Researcher: The target is a RusA family crossover junction endodeoxyribonuclease from Actinomycetes.

Target sequence: MKFTVIGLPVSQGSKRHVGRGIMVESSKNLRPWRDSVTAEARIARDGQMDGALLVACDFYLPRPKGHYGTGRNQGVLKPTAPRHPAKKPDIDKLARAILDALSAAGVYGDDAQVVRLEATKHYVTEHEADPLDVPGVIVTVSQTRSTR

Starting nanobody, numbered sequentially: QVQLVESGGGLVQAGGSLRLSCAASGRTFIIKTMGWFRQAPGKEREIVGAILIWEGITYYADSVRGRVTISRDYAQNTVYLQMNSLKPEDTAVYYCAALTRYGNLRNTPEENYAYWGQGTQVTVSS

Here is the predicted structure of the unmutated complex.
Amino acid sequence: MKFTVIGLPVSQGSKRHVGRGIMVESSKNLRPWRDSVTAEARIARDGQMDGALLVACDFYLPRPKGHYGTGRNQGVLKPTAPRHPAKKPDIDKLARAILDALSAAGVYGDDAQVVRLEATKHYVTEHEADPLDVPGVIVTVSQTRSTR
Amino acid sequence: QVQLVESGGGLVQAGGSLRLSCAASGRTFIIKTMGWFRQAPGKEREIVGAILIWEGITYYADSVRGRVTISRDYAQNTVYLQMNSLKPEDTAVYYCAALTRYGNLRNTPEENYAYWGQGTQVTVSS
């Protein structure tokens, strides 16, 4: 199965103190993001998948302000802007949110079924030929052919 | 298809403040830039400012710099134009417009904006 979720990807697992010994998720946007992933996964699923699974996630992130020019070039990508998002959010935490959403959608019974996880972070590009030109994630879930 | 609807216009005294809203509906995920424009009676329509929706980078025209702020409520698909220290010269119909491609916020011609709202009147009395 394969589906796309549009929105700002949010990482799982960060916590913060709010006082009085209480811990909460550090991103207030995590729940809406996971709900969106779960909803799209429910639309895309064709029954629950059994056996060993491969999950591939391709994340598309917005560029930080420093990648863009100023003044006459406000909003124009600098020629020297880094190609890869070698900064937060951490890719393992991004992938964790996807795996939890897939479980909540009933795509699989247990994320222990995932024997291969492929996750990549990209910056959103200005090129219309790219797979996704707005923030989001492309998720692929497939069965391995380990029985043959 | 994207639909844009402006609100929050009205009559305000010089020196006052007003917040305009632009609500987007339909295929809102294709929007990369939101621009605010205005047209005073007998004048050409001019840009007030713009924002890269996902990046949060803003541009303001010199005529309004320091007096306006563009912000976004991502959850509501709404962009705001906060205007302070209003002058009679700010009297105009204000439009929001959406650009579906990245571009230079300062120099993108208005004809490149694919979707337009119907406008909201702002009147600043002396």

Modeller: Every structure and binding effect here is a computational prediction rather than a laboratory measurement.

Researcher: What would you expect from changing the binder's Y to K at position 102?

Modeller: Expect much weaker binding. This CDR3 tyrosine rests against target E126. Lysine could in principle pair with that acid, but the variant has no reliable pose, so contacts cannot explain the loss.

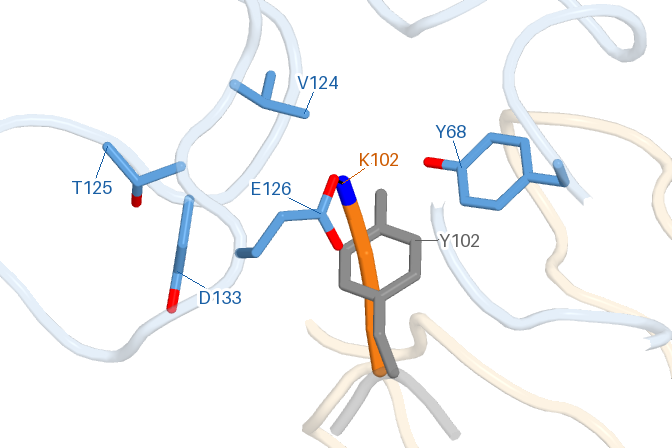
Y to K at position 102 near target V124, E126 and D133, with the old side chain gray, the new one orange and target residues blue. Throughout, dashed lines are the polar contacts of just the one model drawn; the discussion ignores those that don't recur across predictions.

Researcher: Imagine F to D at position 29, I to V at 57 and L to I at 105. How does affinity compare with the current lead, still the starting design?

Modeller: Predicted affinity is far lower, and placement becomes uncertain. In the lead, binder F29 touches target I6, I57 meets target K65, Y68 and Q74, and L105 lies against target Q74 and G75. A charge beside greasy I6 may be costly, but the three effects are inseparable.

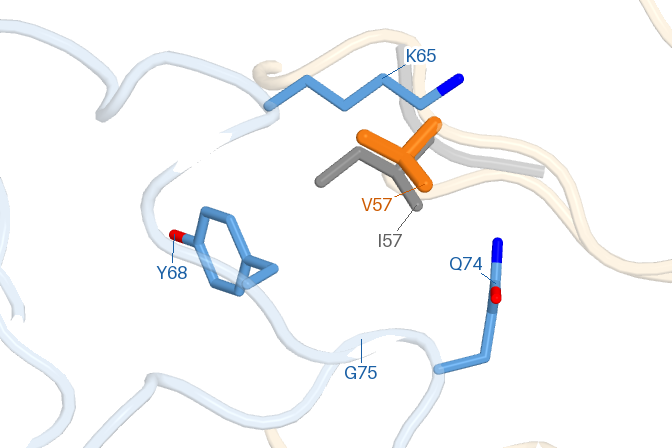
I to V at position 57, overlaid on the earlier pose near target K65, Y68 and Q74.

Researcher: Any benefit from I to V at position 31, L to K at 52 and L to V at 105?

Modeller: None. They are a large predicted liability, leaving no dependable pose. Binder I31 has no steady contact, and L52 only grazes target Y68 and G75. Charging position 52 could hurt, as could shortening L105, whose backbone hydrogen-bonds to that of target Q74.

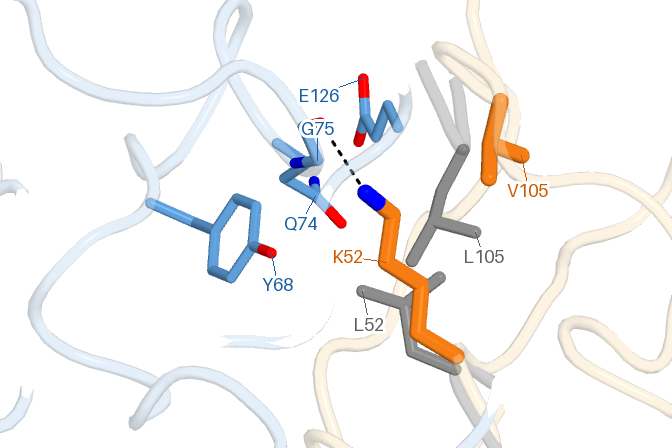
L to K at position 52 and L to V at 105, near target Y68, Q74 and G75.

Researcher: Is K to L at position 32 better, worse or the same?

Modeller: Much worse, by prediction. Binder K32, in CDR1, forms a salt bridge with target D133. Leucine cannot do that, and the complex no longer settles, suggesting that this charge pair helps anchor it.

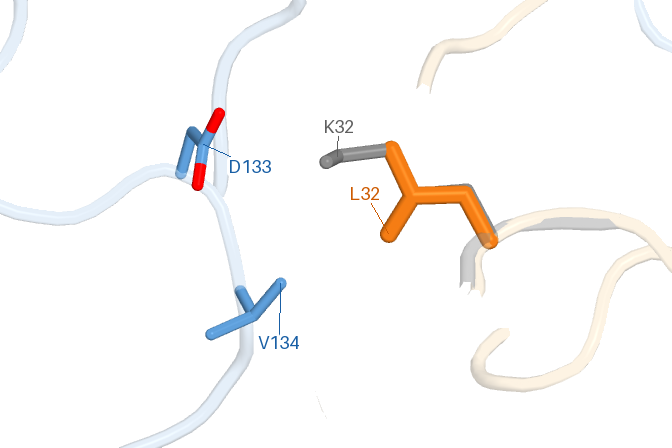
K to L at position 32, overlaid on the earlier pose near target D133 and V134.

Researcher: Should W to V at position 54 with R to T at 106 bind worse than the current lead?

Modeller: Yes, far worse in the model, with no trustworthy pose. Binder W54, in CDR2, covers target G7, L8 and P135, while R106 merely brushes target G71, R72 and Q74. Losing the broad ring is the likelier cause, though neither change is isolated.

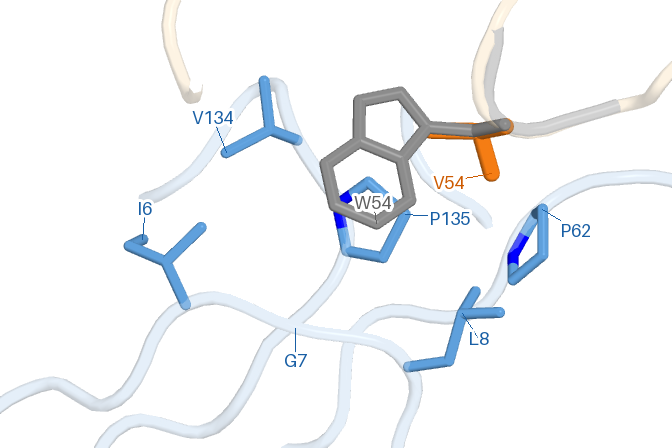
W to V at position 54, overlaid on the earlier pose near target G7, L8 and P135.

Researcher: What would you expect from L to A at position 52, L to N at 105 and R to K at 106?

Modeller: Expect much weaker binding, without a clear placement. All three binder residues face the target loop around Q74 and G75. Lysine preserves the charge, but replacing both leucines removes nonpolar surface that may help seat that loop.

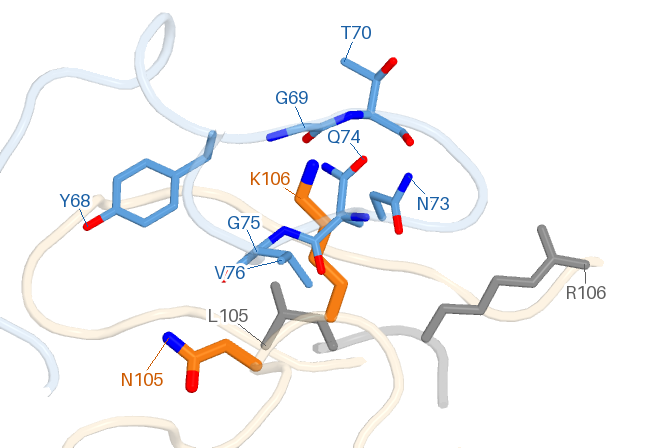
L to N at position 105 and R to K at 106, overlaid on the earlier pose near target Q74 and G75.

Researcher: Imagine F to Y at position 29, I to V at 57 and N to K at 107. How does affinity compare?

Modeller: Predicted affinity is higher, and this becomes the current lead. Binder Y29 keeps an aromatic ring on target I6, and V57 still meets target K65, Y68 and Q74. K107, like the asparagine, hardly reaches target R72. These unchanged partners do not explain the gain, but valine at 57 is evidently acceptable here.

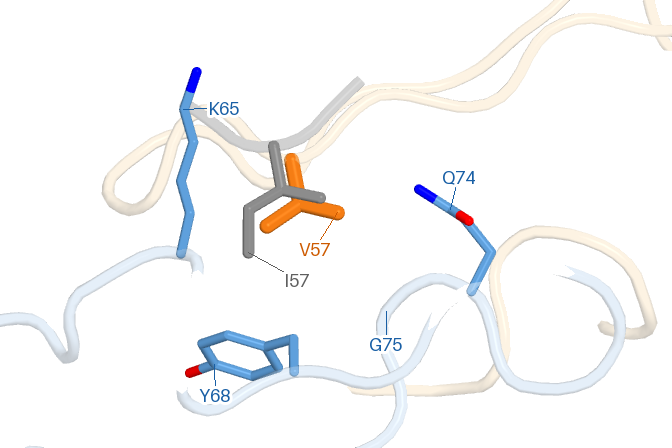
I to V at position 57, near target K65, Y68 and Q74.

Researcher: Any benefit from W to S at position 54 with E to K at 55?

Modeller: No, a heavy predicted cost, and the pose becomes unreliable. In the lead, binder W54 sits on target G7 and P135, and E55 on target Y68. Serine gives up the ring while lysine reverses a charge, and either could matter.

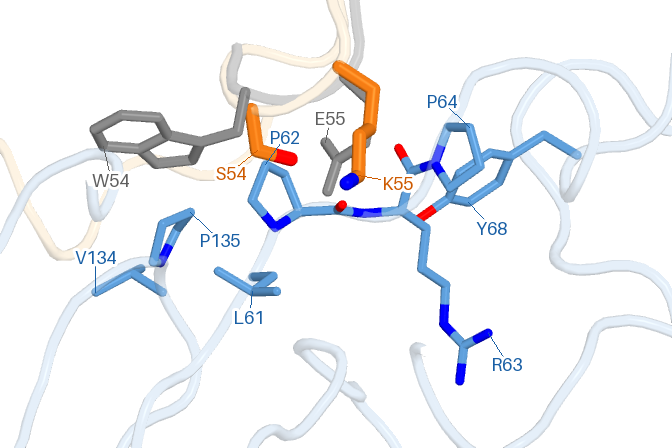
W to S at position 54 and E to K at 55, overlaid on the earlier pose near target Y68 and P135.

Researcher: Is Y to F at position 102 better, worse or the same?

Modeller: The prediction is much worse. Without the hydroxyl, the ring keeps target E126 but loses V124. Binder T58 and N104 also lose hydrogen bonds to target Q74 and R72, with binder Y60 and R106 taking over. That rearrangement may contribute to the loss.

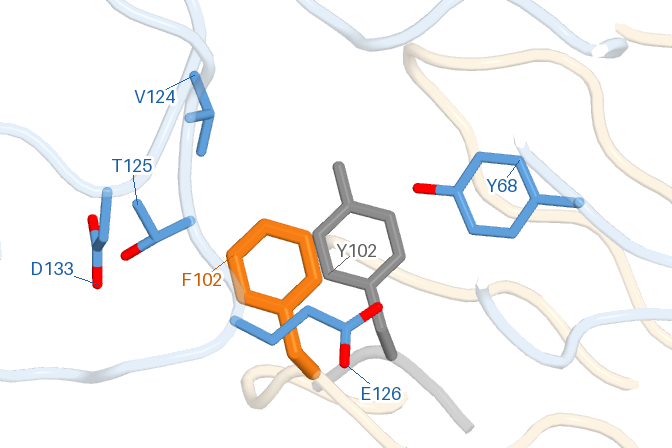
Y to F at position 102, near target V124 and E126.

Researcher: Should L to M at position 52 with E to S at 111 bind worse?

Modeller: No, it should bind better, and both changes enter the current lead. Binder M52 lies against target Y68, as leucine does, and position 111 has no steady contact either way. Flexible methionine may fit the ring better, but the contacts cannot assign credit.

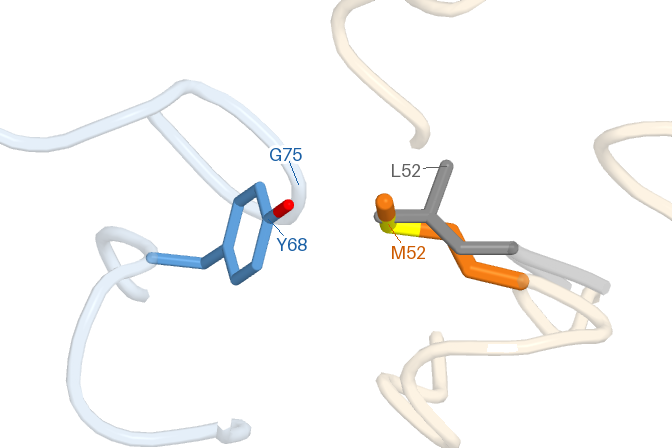
L to M at position 52, near target Y68 and G75.

Researcher: What would you expect from Y to S at position 59, N to D at 104 and L to F at 105?

Modeller: Expect far weaker binding. Binder S59 still touches target Q74, but D104 loses asparagine's hydrogen bond to the target R72 backbone, perhaps because aspartate cannot donate one. F105 keeps target G75 but loses Q74, backbone bond included. Binder Y60 and R106 gain bonds, apparently without compensating.

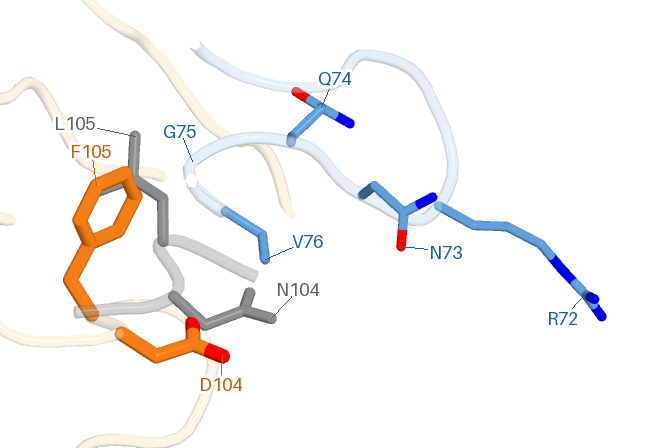
N to D at position 104 and L to F at 105, near target R72, Q74 and G75.

Researcher: Imagine Y to G at position 59 with R to E at 106. How does affinity compare?

Modeller: It is predicted to be much lower. Glycine nearly abandons the tyrosine's contact with target Q74, and neighbouring binder T58 loses its bond there. Glutamate loses arginine's hydrogen bond to the target G71 backbone. Both may loosen the hold on this loop.

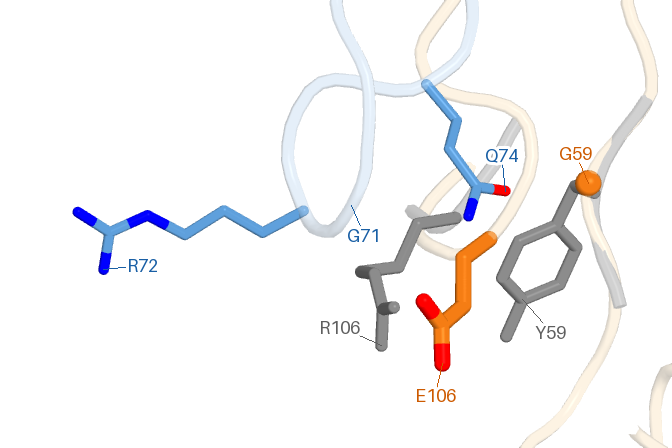
Y to G at position 59 and R to E at 106, near target G71, R72 and Q74.

Researcher: Any benefit from Y to F at position 29, K to R at 32 and E to L at 55?

Modeller: None, and the predicted penalty is large. In the lead, these positions meet target I6, D133 with V134, and Y68, respectively. Arginine keeps the charge but changes its shape, and leucine removes an acid. With no credible pose, the cause stays open.

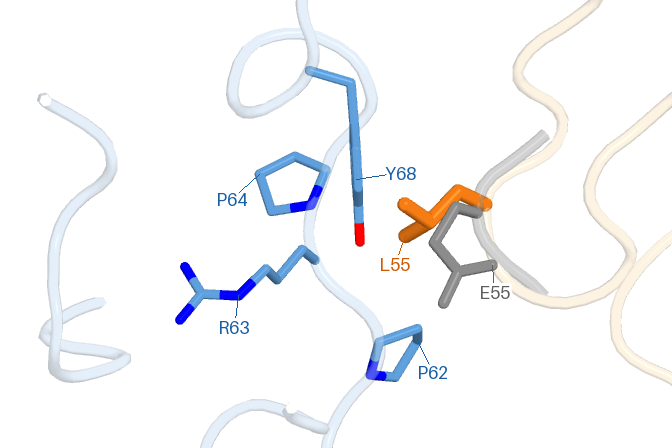
E to L at position 55, overlaid on the earlier pose near target P62 and Y68.

Researcher: Is R to E at position 106 alone better, worse or the same?

Modeller: Far worse, as modelled. Glutamate touches target R72 without forming a salt bridge, the bond to target G71 disappears, and binder K32 slips off target V134. This change suffices for a large loss, probably because glutamate cannot donate a hydrogen bond to a backbone carbonyl.

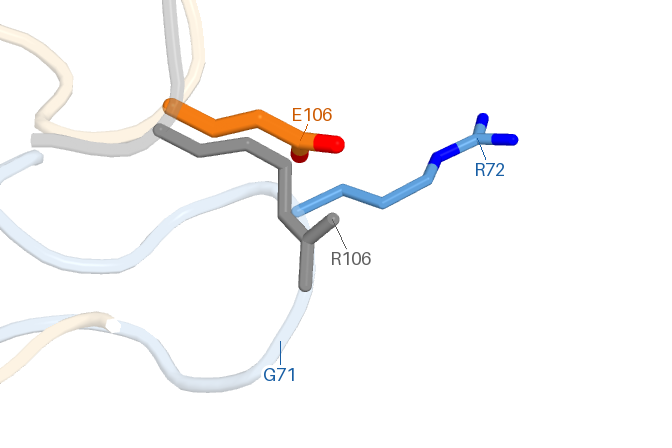
R to E at position 106, near target G71 and R72.

Researcher: Should Y to K at position 102, now made on the current lead, bind worse?

Modeller: No, it should bind better, and it is carried forward. Tyrosine rests on target V124 and E126, whereas lysine gives up V124 and forms a salt bridge with E126, a plausible source of the gain. The same change fares badly in the first step, so its value seems to depend on the intervening changes.

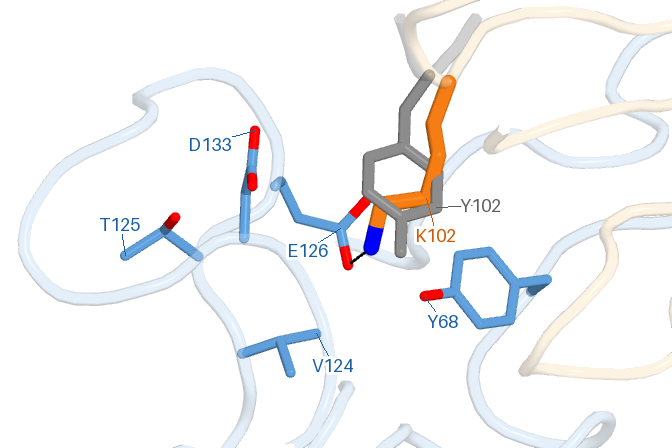
Y to K at position 102, near target V124, E126 and D133.

Researcher: What would you expect from Y to R at position 29, M to K at 52 and G to D at 56?

Modeller: Expect much weaker binding and no settled pose. Binder Y29 covers target I6, M52 covers target Y68 and G75, and G56 skims target K65. Putting charges into the two nonpolar contacts may be the trouble, though neither is tested alone.

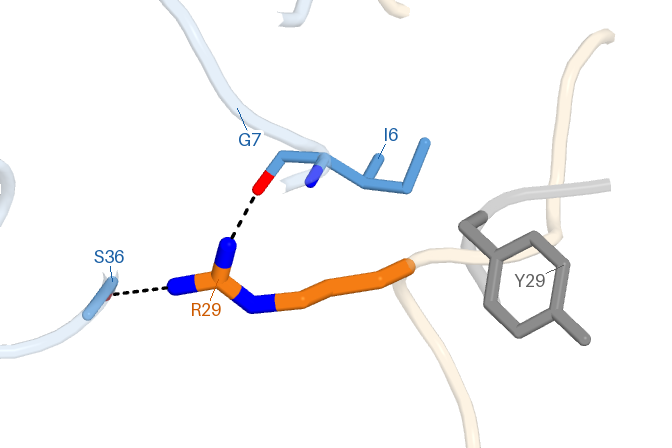
Y to R at position 29, near target I6 and G7.

Researcher: Imagine G to E at position 56 with N to S at 104. How does affinity compare?

Modeller: Computed affinity is far lower. Binder E56 only skims target K65, gaining no salt bridge. S104, perhaps too short, loses target R72 and V76. Binder T58 and L105 also lose their bonds to target Q74, although Y60 gains one.

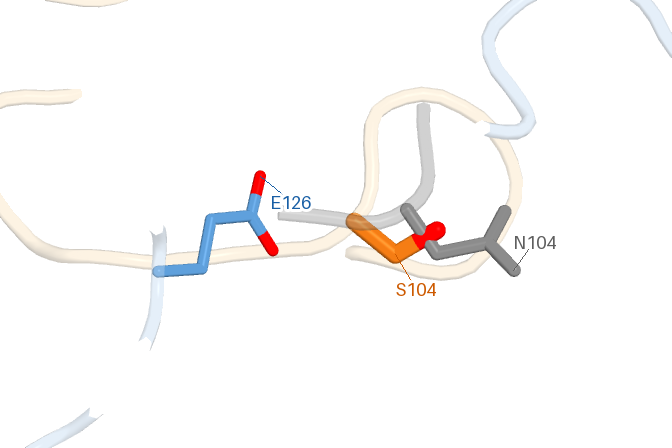
N to S at position 104, with the old binder overlaid on the new pose and target E126 drawn.

Researcher: Any benefit from N to E at position 104 with L to R at 105?

Modeller: No, a large predicted liability. The pose shifts, leaving binder E104 without a steady partner and R105 away from target Q74 and G75. Binder R106 takes over the salt bridge to target E126 from K102. Charged residues seem to suit these two positions poorly, at least together.

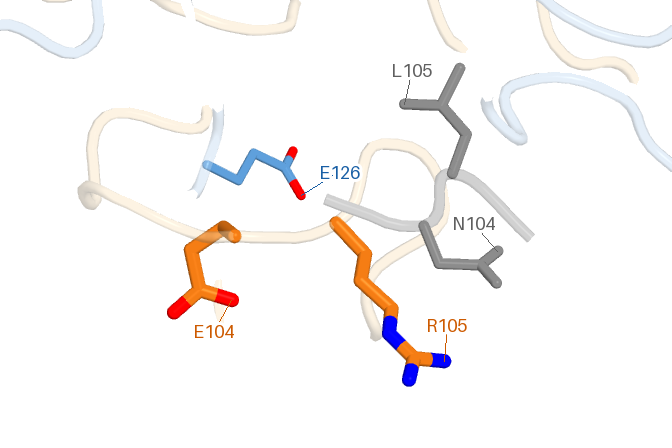
N to E at position 104 and L to R at 105, with the old binder overlaid on the new pose and target E126 drawn.

Researcher: Which design is best overall?

Modeller: The one carrying Y29, M52, V57, K102, K107 and S111. It has a confidently modelled interface and is predicted to bind far better than the start.

Final sequence: QVQLVESGGGLVQAGGSLRLSCAASGRTYIIKTMGWFRQAPGKEREIVGAIMIWEGVTYYADSVRGRVTISRDYAQNTVYLQMNSLKPEDTAVYYCAALTRKGNLRKTPESNYAYWGQGTQVTVSS

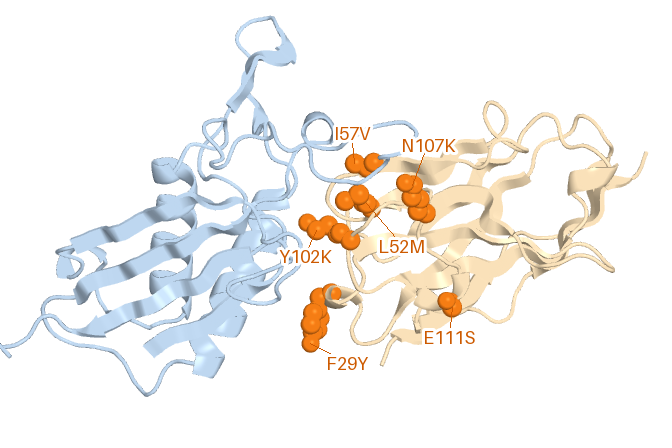
The final complex, with the target pale blue, the binder pale orange and changed side chains as orange spheres.

Researcher: What does this target want from a binder?

Modeller: The predictions favor lysines at binder positions 32 and 102, facing target D133 and E126, though K102 helps only in the improved background. They favor aromatic rings at 29 and 54, on target I6 and P135, and nonpolar side chains at 52 and 57 around target Y68, with E55 alongside. The target loop from G71 to V76 is held by backbone bonds from binder T58 and L105, leucine packing at 105, and hydrogen bonds from N104 and R106.

The clearest things to avoid are leucine at 32, phenylalanine at 102 and glutamate at 106. The predictions also disfavor shrinking W54, charging 29 or 52, and replacing N104 or L105, although that evidence comes only from combined changes.